Biochemist: The target is a Pseudomonas ferredoxin subunit of a nitrite reductase or ring-hydroxylating dioxygenase, possibly just one domain of it: MDFEKTVARSALPEGGKVVVEVRGHSILLCRLQGQVLAVQNRCTHAGSRLDSGLIAEGSIRCPLHGVRFDLHTGQCLNVRLGCAPLKCFATRETGDHIEVEAIEH

The starting binder is a nanobody: QVQLQESGGGLVQAGGSLRLSCAASGSTFNILAMDWDRQAPGKQRELVATIFSDGITDYADSVKGRFTISRDNAKNTVYLQMNSLKPEDTAVYYCNAFQQVGRGAFKYYWGQGTQVTVSS

Folding the sequences together gives this model.
């Protein structure tokens, strides 16, 4: 599994979000209870970017229609909508930086 | 600001019914979605039902066919009709609202919760 160096640890405080690009994927990084989570930065309902949405109770709400996605699994919690799961990416913290799984586009 | 007030919880025998209410007051413009979530003792909070601003509804698999979310726009109130209740439905039920307050600006609001207890 390849990892790519992204932002500094300080760029992602608890409860924060930041967008990174890795191998053509737009990825939303979040810090929840100390853990770095990474999901595709594109809602699978209508294609909106997720970075301006809100996080609560381990999920993110898409800013366009308010569809909820679990940040640990990427699953769409509004199951009747039939949205595909968000792609999730492995992360690790090495030294001062956050590294993200580099998956080919 | 939006304030949410839940009501309608209580103790009921398995197979019974309850209707929860969530009254929204204040600046209720541009609410994109309202949910019912629940949290049982020792468990994480889970999404139960959603009603979107366009009227589309959605349900967790565990309650599908038994629970119905609805909205009365005249009263700014969302309801959760809970039928065929099971002991597994015992939880504190929370109402929440997701509001757009500006370009790229959003707020979440949560009620204080109402207890539902289903006895066997």
């Amino acid at each position: 599994m390849d990892f790519e160096k992204t932002v500094a640890r300080s760029a992602l405080p608890e409860g924060g979000k930041v967008v990174v690009e890795v191998r053509g994927h737009s990825i939303l990084l979040c810090r929840l209870q100390g853990q770095v989570l990474a999901v595709q930065n594109r809602c699978t309902h209508a294609g909106s970017r997720l970075d301006s949405g809100l996080i609560a109770e381990g999920s993110i709400r898409c800013p366009l229609h308010g569809v909820r996605f679990d940040l640990h699994t990427g699953q769409c919690l509004n199951v009747r909508l039939g949205c595909a799961p968000l792609k999730c990416f492995a992360t690790r913290e090495t030294g001062d930086h956050i590294e993200v799984e580099a998956i080919e586009h | 600001q939006v304030q949410l007030q839940e009501s309608g919880g209580g103790l009921v025998q398995a197979g019974g019914s309850l209707r929860l209410s969530c009254a929204a007051s204040g600046s209720t413009f541009n609410i994109l979605a309202m949910d019912w979530d629940r949290q049982a003792p020792g468990k994480q909070r889970e999404l139960v039902a959603t009603i979107f601003s366009d009227g589309i509804t959605d349900y967790a698999d565990s309650v599908k066919g038994r629970f119905t979310i609805s909205r009365d726009n005249a009263k700014n109130t969302v309801y959760l009709q809970m039928n065929s209740l099971k002991p597994e439905d015992t939880a504190v039920y929370y109402c929440n609202a997701f509001q757009q307050v500006g370009r790229g600006a959003f707020k979440y609001y949560w009620g204080q919760g109402t207890q539902v207890t289903v006895s066997s």

Numbering each chain sequentially, how does it sit?

Structural biologist: Every structure and binding outcome here comes from prediction, not measurement. The binder's CDR3 lays F98, F106 and Y108 over a patch around target L54, R61 and P63. In CDR2, F52 rests against target H65, V67, N78 and L81, while T50 and D58 hydrogen-bond to target N78. Binder D35 forms salt bridges with target R61 and R68, and framework residue D37 also pairs with that R68.

Biochemist: The first step is F98D/Y108D. Is it affinity-enhancing, affinity-reducing or neutral?

Structural biologist: Strongly affinity-reducing, by prediction. Both rings lie against target L54 and R61, and Y108 also hydrogen-bonds to that arginine. With two aspartates, no reliable binding arrangement emerges. Acids might seem suited to an arginine, but they probably cannot replace the nonpolar cover over this patch.

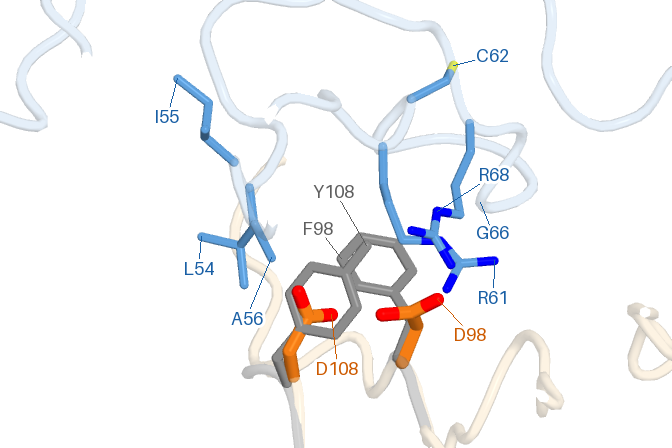
F98D/Y108D is overlaid on the earlier pose near target L54, A56 and R61, with old side chains gray, new ones orange and target residues blue. Dashes in these pictures mark polar contacts in a single prediction; the description keeps to bonds found in a majority of the models.

Biochemist: Would F52Y make the binder lose grip?

Structural biologist: Yes, its predicted grip loosens greatly. F52 fits among target H65, V67, N78 and L81, whereas the tyrosine variant cannot be placed with confidence. The only addition is a hydroxyl, so I infer that the site lacks either room or a hydrogen-bond partner for it.

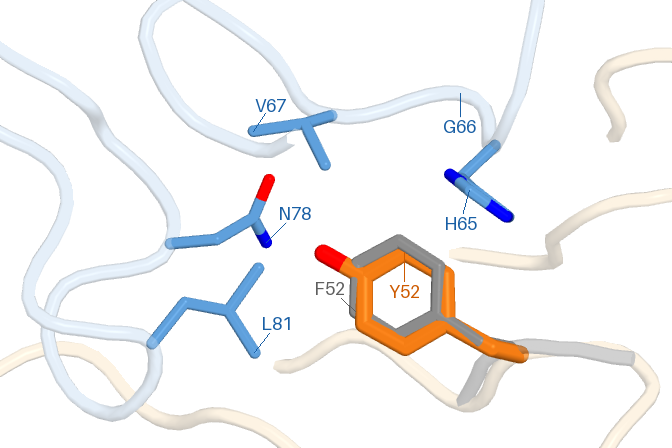
F52Y is overlaid on the earlier pose beside target H65, V67, N78 and L81.

Biochemist: Should Y59R, also in CDR2, be avoided?

Structural biologist: No, it boosts predicted binding greatly and becomes the current lead. The tyrosine only grazes target V79 and R80, while the arginine settles against R80. That brings two positive charges close, but arginines can stack their flat guanidinium groups, and the closer packing may outweigh the repulsion.

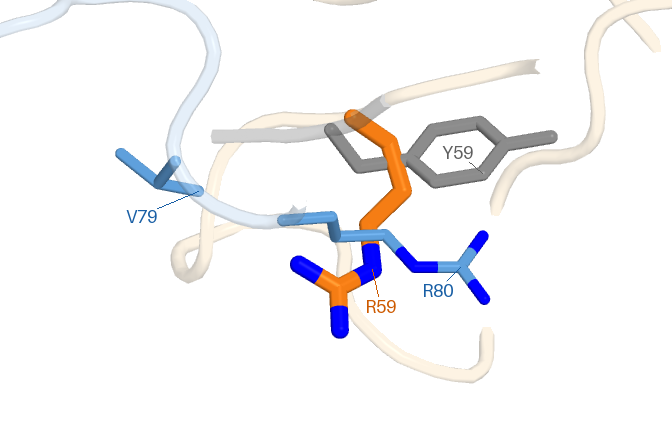
Y59R is shown with target V79 and R80.

Biochemist: Does F98H/F106L compromise binding relative to the current lead?

Structural biologist: Yes, severely, in the prediction. Binder F98 covers target L54, R61, C62, P63 and G66, and binder F106 meets target S52, L54 and P63. The variant has no dependable placement. A more polar ring and a smaller side chain may cover this surface poorly, though I cannot separate their effects.

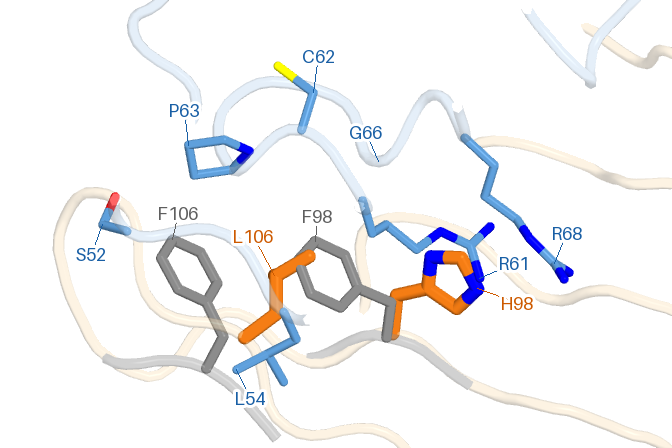
F98H/F106L is overlaid on the earlier pose near target S52, L54, R61 and P63.

Biochemist: Where does R59K stand relative to the current lead?

Structural biologist: Far behind in predicted binding. The arginine leans on target R80, but with lysine the complex becomes uncertain. Lysine keeps the charge without the flat head, which suggests that arginine's shape is what makes it useful here.

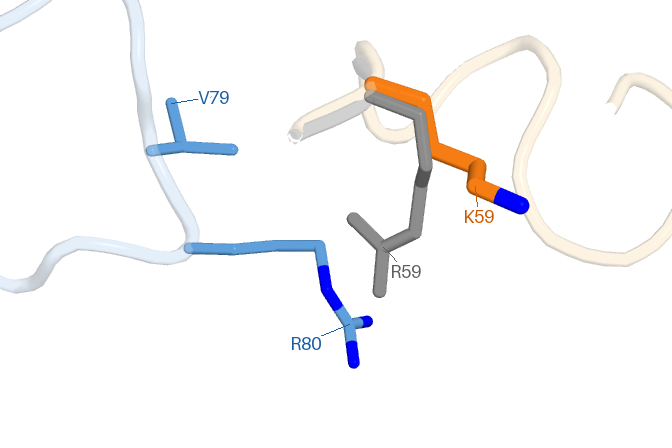
R59K is shown beside target V79 and R80.

Biochemist: Gain, loss or no change from F98Y?

Structural biologist: A predicted loss. The tyrosine still touches target L54, R61 and G66 and adds a hydrogen bond to the R61 backbone. However, it gives up target C62 and P63, and binder F52 parts from target H65. Accommodating the hydroxyl seems to cost more in packing than the new bond repays.

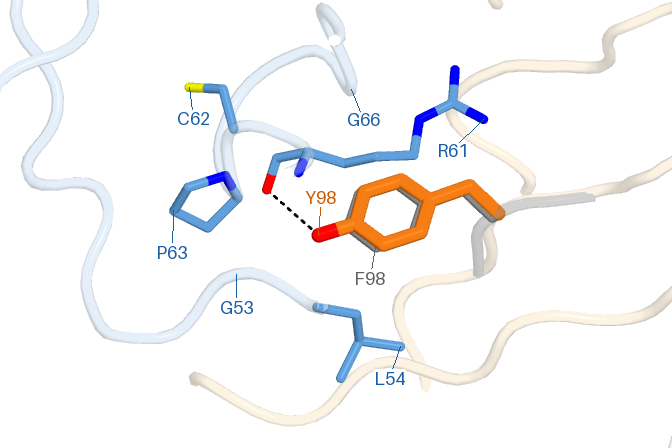
F98Y is shown among target L54, R61, C62, P63 and G66.

Biochemist: How would you classify the effect of D35A/D58T on affinity?

Structural biologist: As a large predicted reduction. D35, in CDR1, pairs with target R61 and R68. Binder D58 hydrogen-bonds to target N78 and the backbone of V79 and R80. Without them there is no trustworthy arrangement to inspect. Removing two acids facing a positive surface could explain that, but this step isolates neither swap.

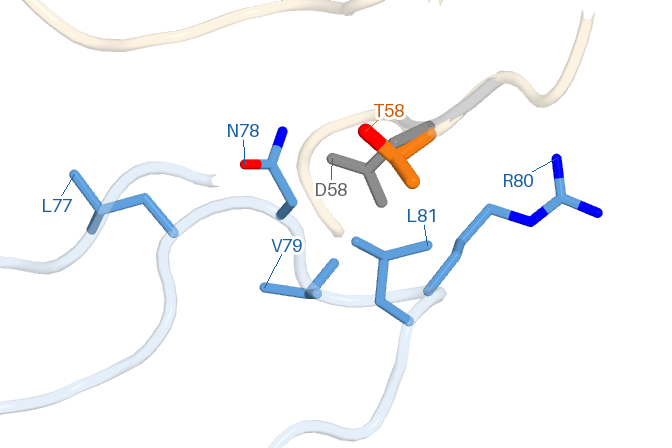
D58T is overlaid on the earlier pose near target N78, V79 and R80.

Biochemist: If K107I were made in CDR3, would the grip loosen?

Structural biologist: Yes, it is expected to loosen sharply. Binder K107 only brushes target L54, yet the isoleucine variant finds no convincing fit. The contacts don't explain this result.

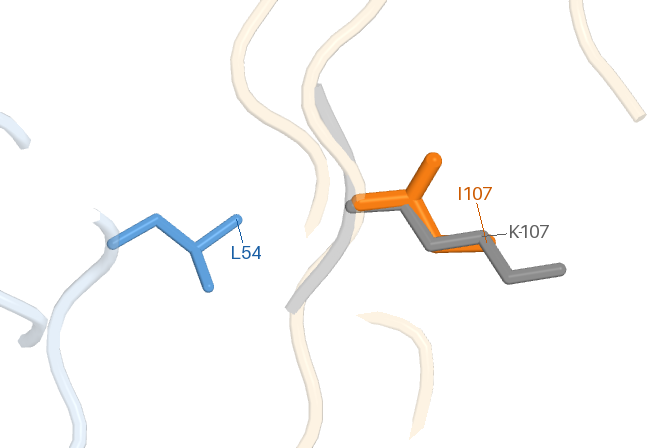
K107I is shown with target L54.

Biochemist: Should F98E/Y108W be avoided?

Structural biologist: Yes, predicted binding drops steeply. The existing rings share target L54 and R61, and their replacements leave the binder's position unresolved. Glutamate may be costly to bury and tryptophan too bulky, but either swap could be responsible.

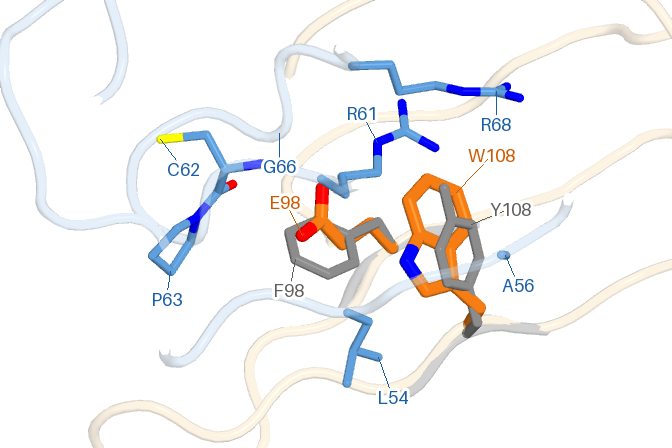
F98E/Y108W is overlaid on the earlier pose near target L54, A56, R61 and P63.

Biochemist: Does Y108L compromise binding?

Structural biologist: No, it is a predicted improvement, and it joins R59 in the current lead. Leucine stays against target R61 but gives up the tyrosine's hydrogen bond to it and its contacts with target L54 and A56. In the binder's framework, L47 gains target N78 while R45 loses target E57. The smaller side chain may let the binder settle differently, though the contacts alone don't account for the gain.

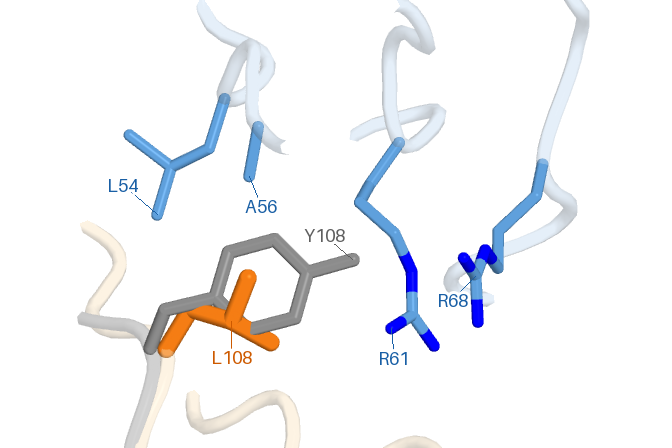
Y108L is shown with target L54, A56 and R61.

Biochemist: Where does L108P stand against that lead?

Structural biologist: Far behind, as modelled. Leucine's contact with target R61 gives way to an uncertain complex. Proline restricts the backbone and lacks an amide hydrogen, so it may distort this end of CDR3.

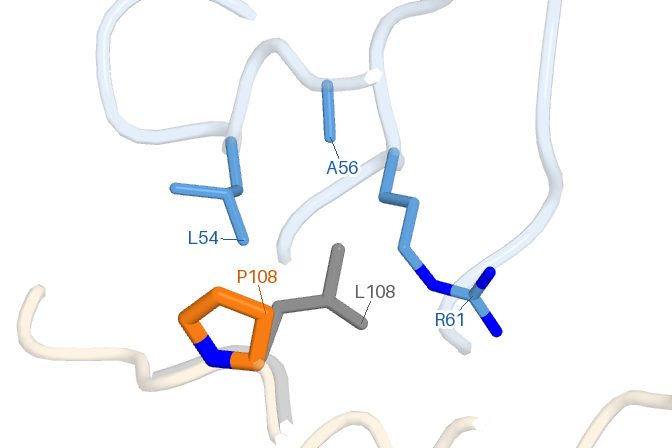
L108P is shown near target L54, A56 and R61.

Biochemist: Is D58S a gain, a loss or no change?

Structural biologist: A loss in computed binding. Serine keeps the hydrogen bond to target N78 and touches target L81, but loses the bonds to the backbone of V79 and R80. Binder D61 gains a salt bridge with target R80, while binder R59, F98 and F106 lose contact with target R80, P63 and L54, respectively. Aspartate's hold on the backbone probably helps seat the whole interface.

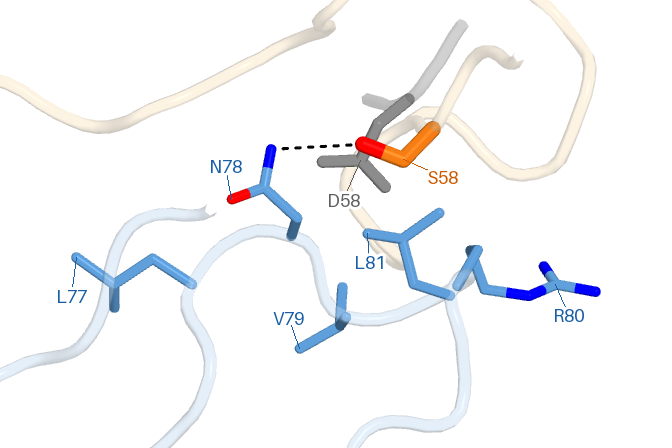
D58S is shown beside target N78, V79, R80 and L81.

Biochemist: Would you class D35S/F106M as enhancing, reducing or neutral?

Structural biologist: Affinity-enhancing in the prediction, so both swaps enter the current lead. Serine trades the salt bridges with target R61 and R68 for a hydrogen bond to R68. Methionine keeps target L54 and P63 and touches G53 instead of S52. Elsewhere, binder L32 reaches target H65, binder N96 bonds to target R68, and binder L108 meets target L54, although binder F98 loses target P63. A small polar residue and a flexible nonpolar one may allow a better overall fit, but neither can be credited alone.

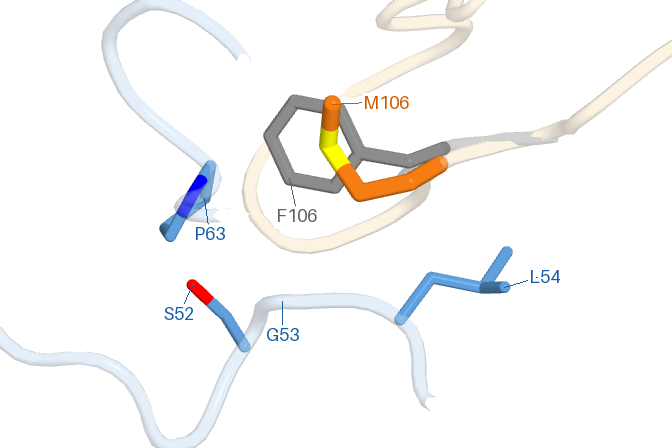
F106M is shown with target S52, G53, L54 and P63.

Biochemist: Would L108P loosen the grip in this new background?

Structural biologist: Yes, the modelled grip is again far weaker. The leucine now touches both target L54 and R61, and with proline no reliable fit appears. The repeat suggests that the trouble lies with proline at this position.

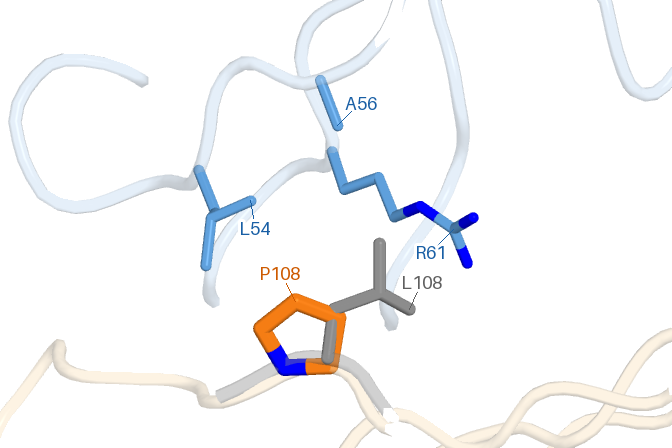
L108P is overlaid on the earlier pose beside target L54, A56 and R61.

Biochemist: Is L32V/T50K one to avoid?

Structural biologist: Yes, computed binding falls a long way. L32, in CDR1, touches target H65, and T50, in CDR2, hydrogen-bonds to target N78. The variant's placement is unclear. Valine may fall short of the histidine, or lysine may crowd the interface with a positive charge near target R68.

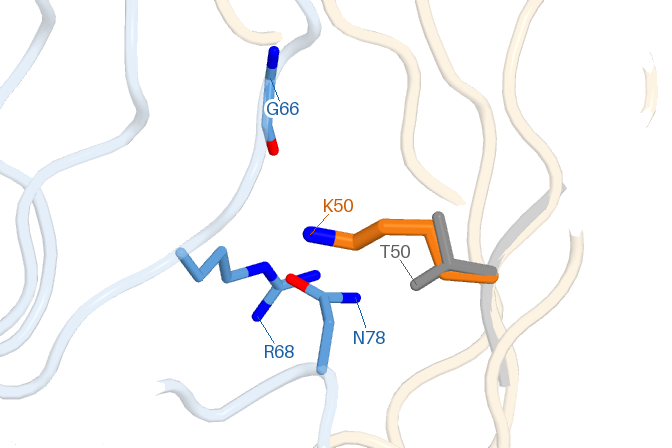
T50K is overlaid on the earlier pose near target G66, R68 and N78.

Biochemist: Does F98T/L108I compromise the current lead?

Structural biologist: Yes, predicted binding suffers badly. Both existing residues lie on target L54 and R61, with F98 also reaching target G66, and the variant yields no credible complex. Threonine probably cannot fill the ring's space, and isoleucine's branching may fit differently, but their effects are entangled.

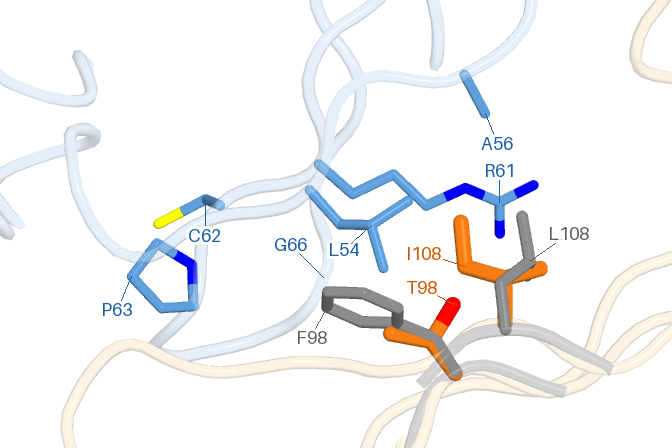
F98T/L108I is overlaid on the earlier pose near target L54, R61 and G66.

Biochemist: Where does L108D stand relative to the current lead?

Structural biologist: Far behind in expected binding. Leucine covers target L54 and R61, while aspartate leaves the binder without a clear seat. Despite the nearby arginine, this spot seems to reward nonpolar packing over an opposite charge.

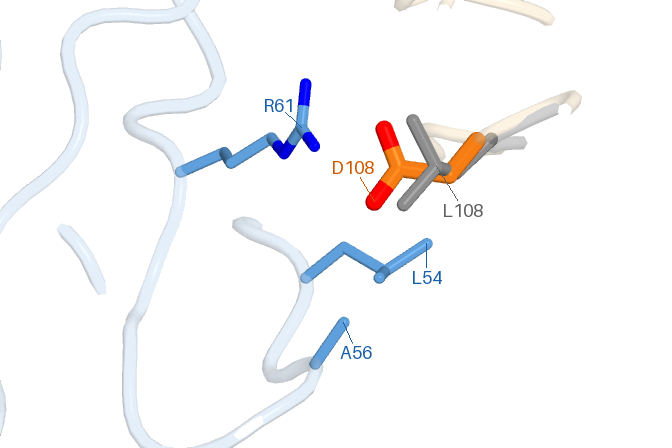
L108D is overlaid on the earlier pose beside target L54, A56 and R61.

Biochemist: Which design comes out best overall?

Structural biologist: The one carrying D35S/Y59R/F106M/Y108L, which has a confidently modelled interface and far better predicted binding than the start: QVQLQESGGGLVQAGGSLRLSCAASGSTFNILAMSWDRQAPGKQRELVATIFSDGITDRADSVKGRFTISRDNAKNTVYLQMNSLKPEDTAVYYCNAFQQVGRGAMKLYWGQGTQVTVSS

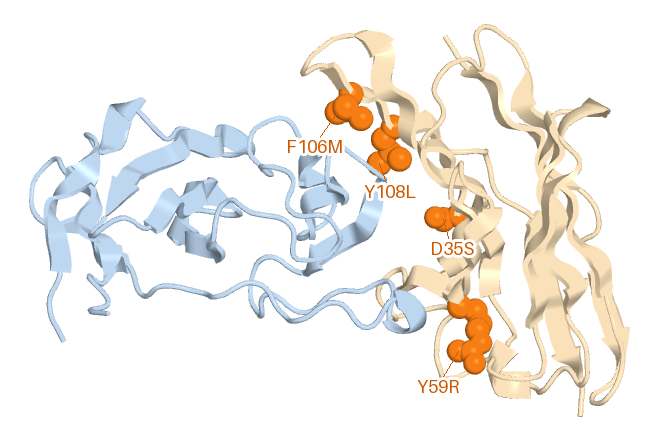
The whole final complex shows the target in pale blue and the binder in pale orange, with the D35S/Y59R/F106M/Y108L side chains as orange spheres.

Biochemist: What does this target want from a binder?

Structural biologist: The predictions favor nonpolar cover over target L54, R61 and P63, supplied by binder F98, M106 and L108. Along the target's N78 to L81 stretch, they favor binder F52 for packing, D58 for hydrogen bonds to the backbone, and R59 against target R80. Short polar side chains complete the interface: binder T50 bonds to target N78, and binder S35, D37 and N96 engage target R68. The support for S35 and M106 applies only to the pair.

The predictions disfavor adding a hydroxyl to binder F52 or F98, shortening D58 to serine, and placing lysine at 59, isoleucine at 107, or proline or aspartate at 108. Although this target surface is rich in arginine, they favor choosing side chains by fit over matching charges alone.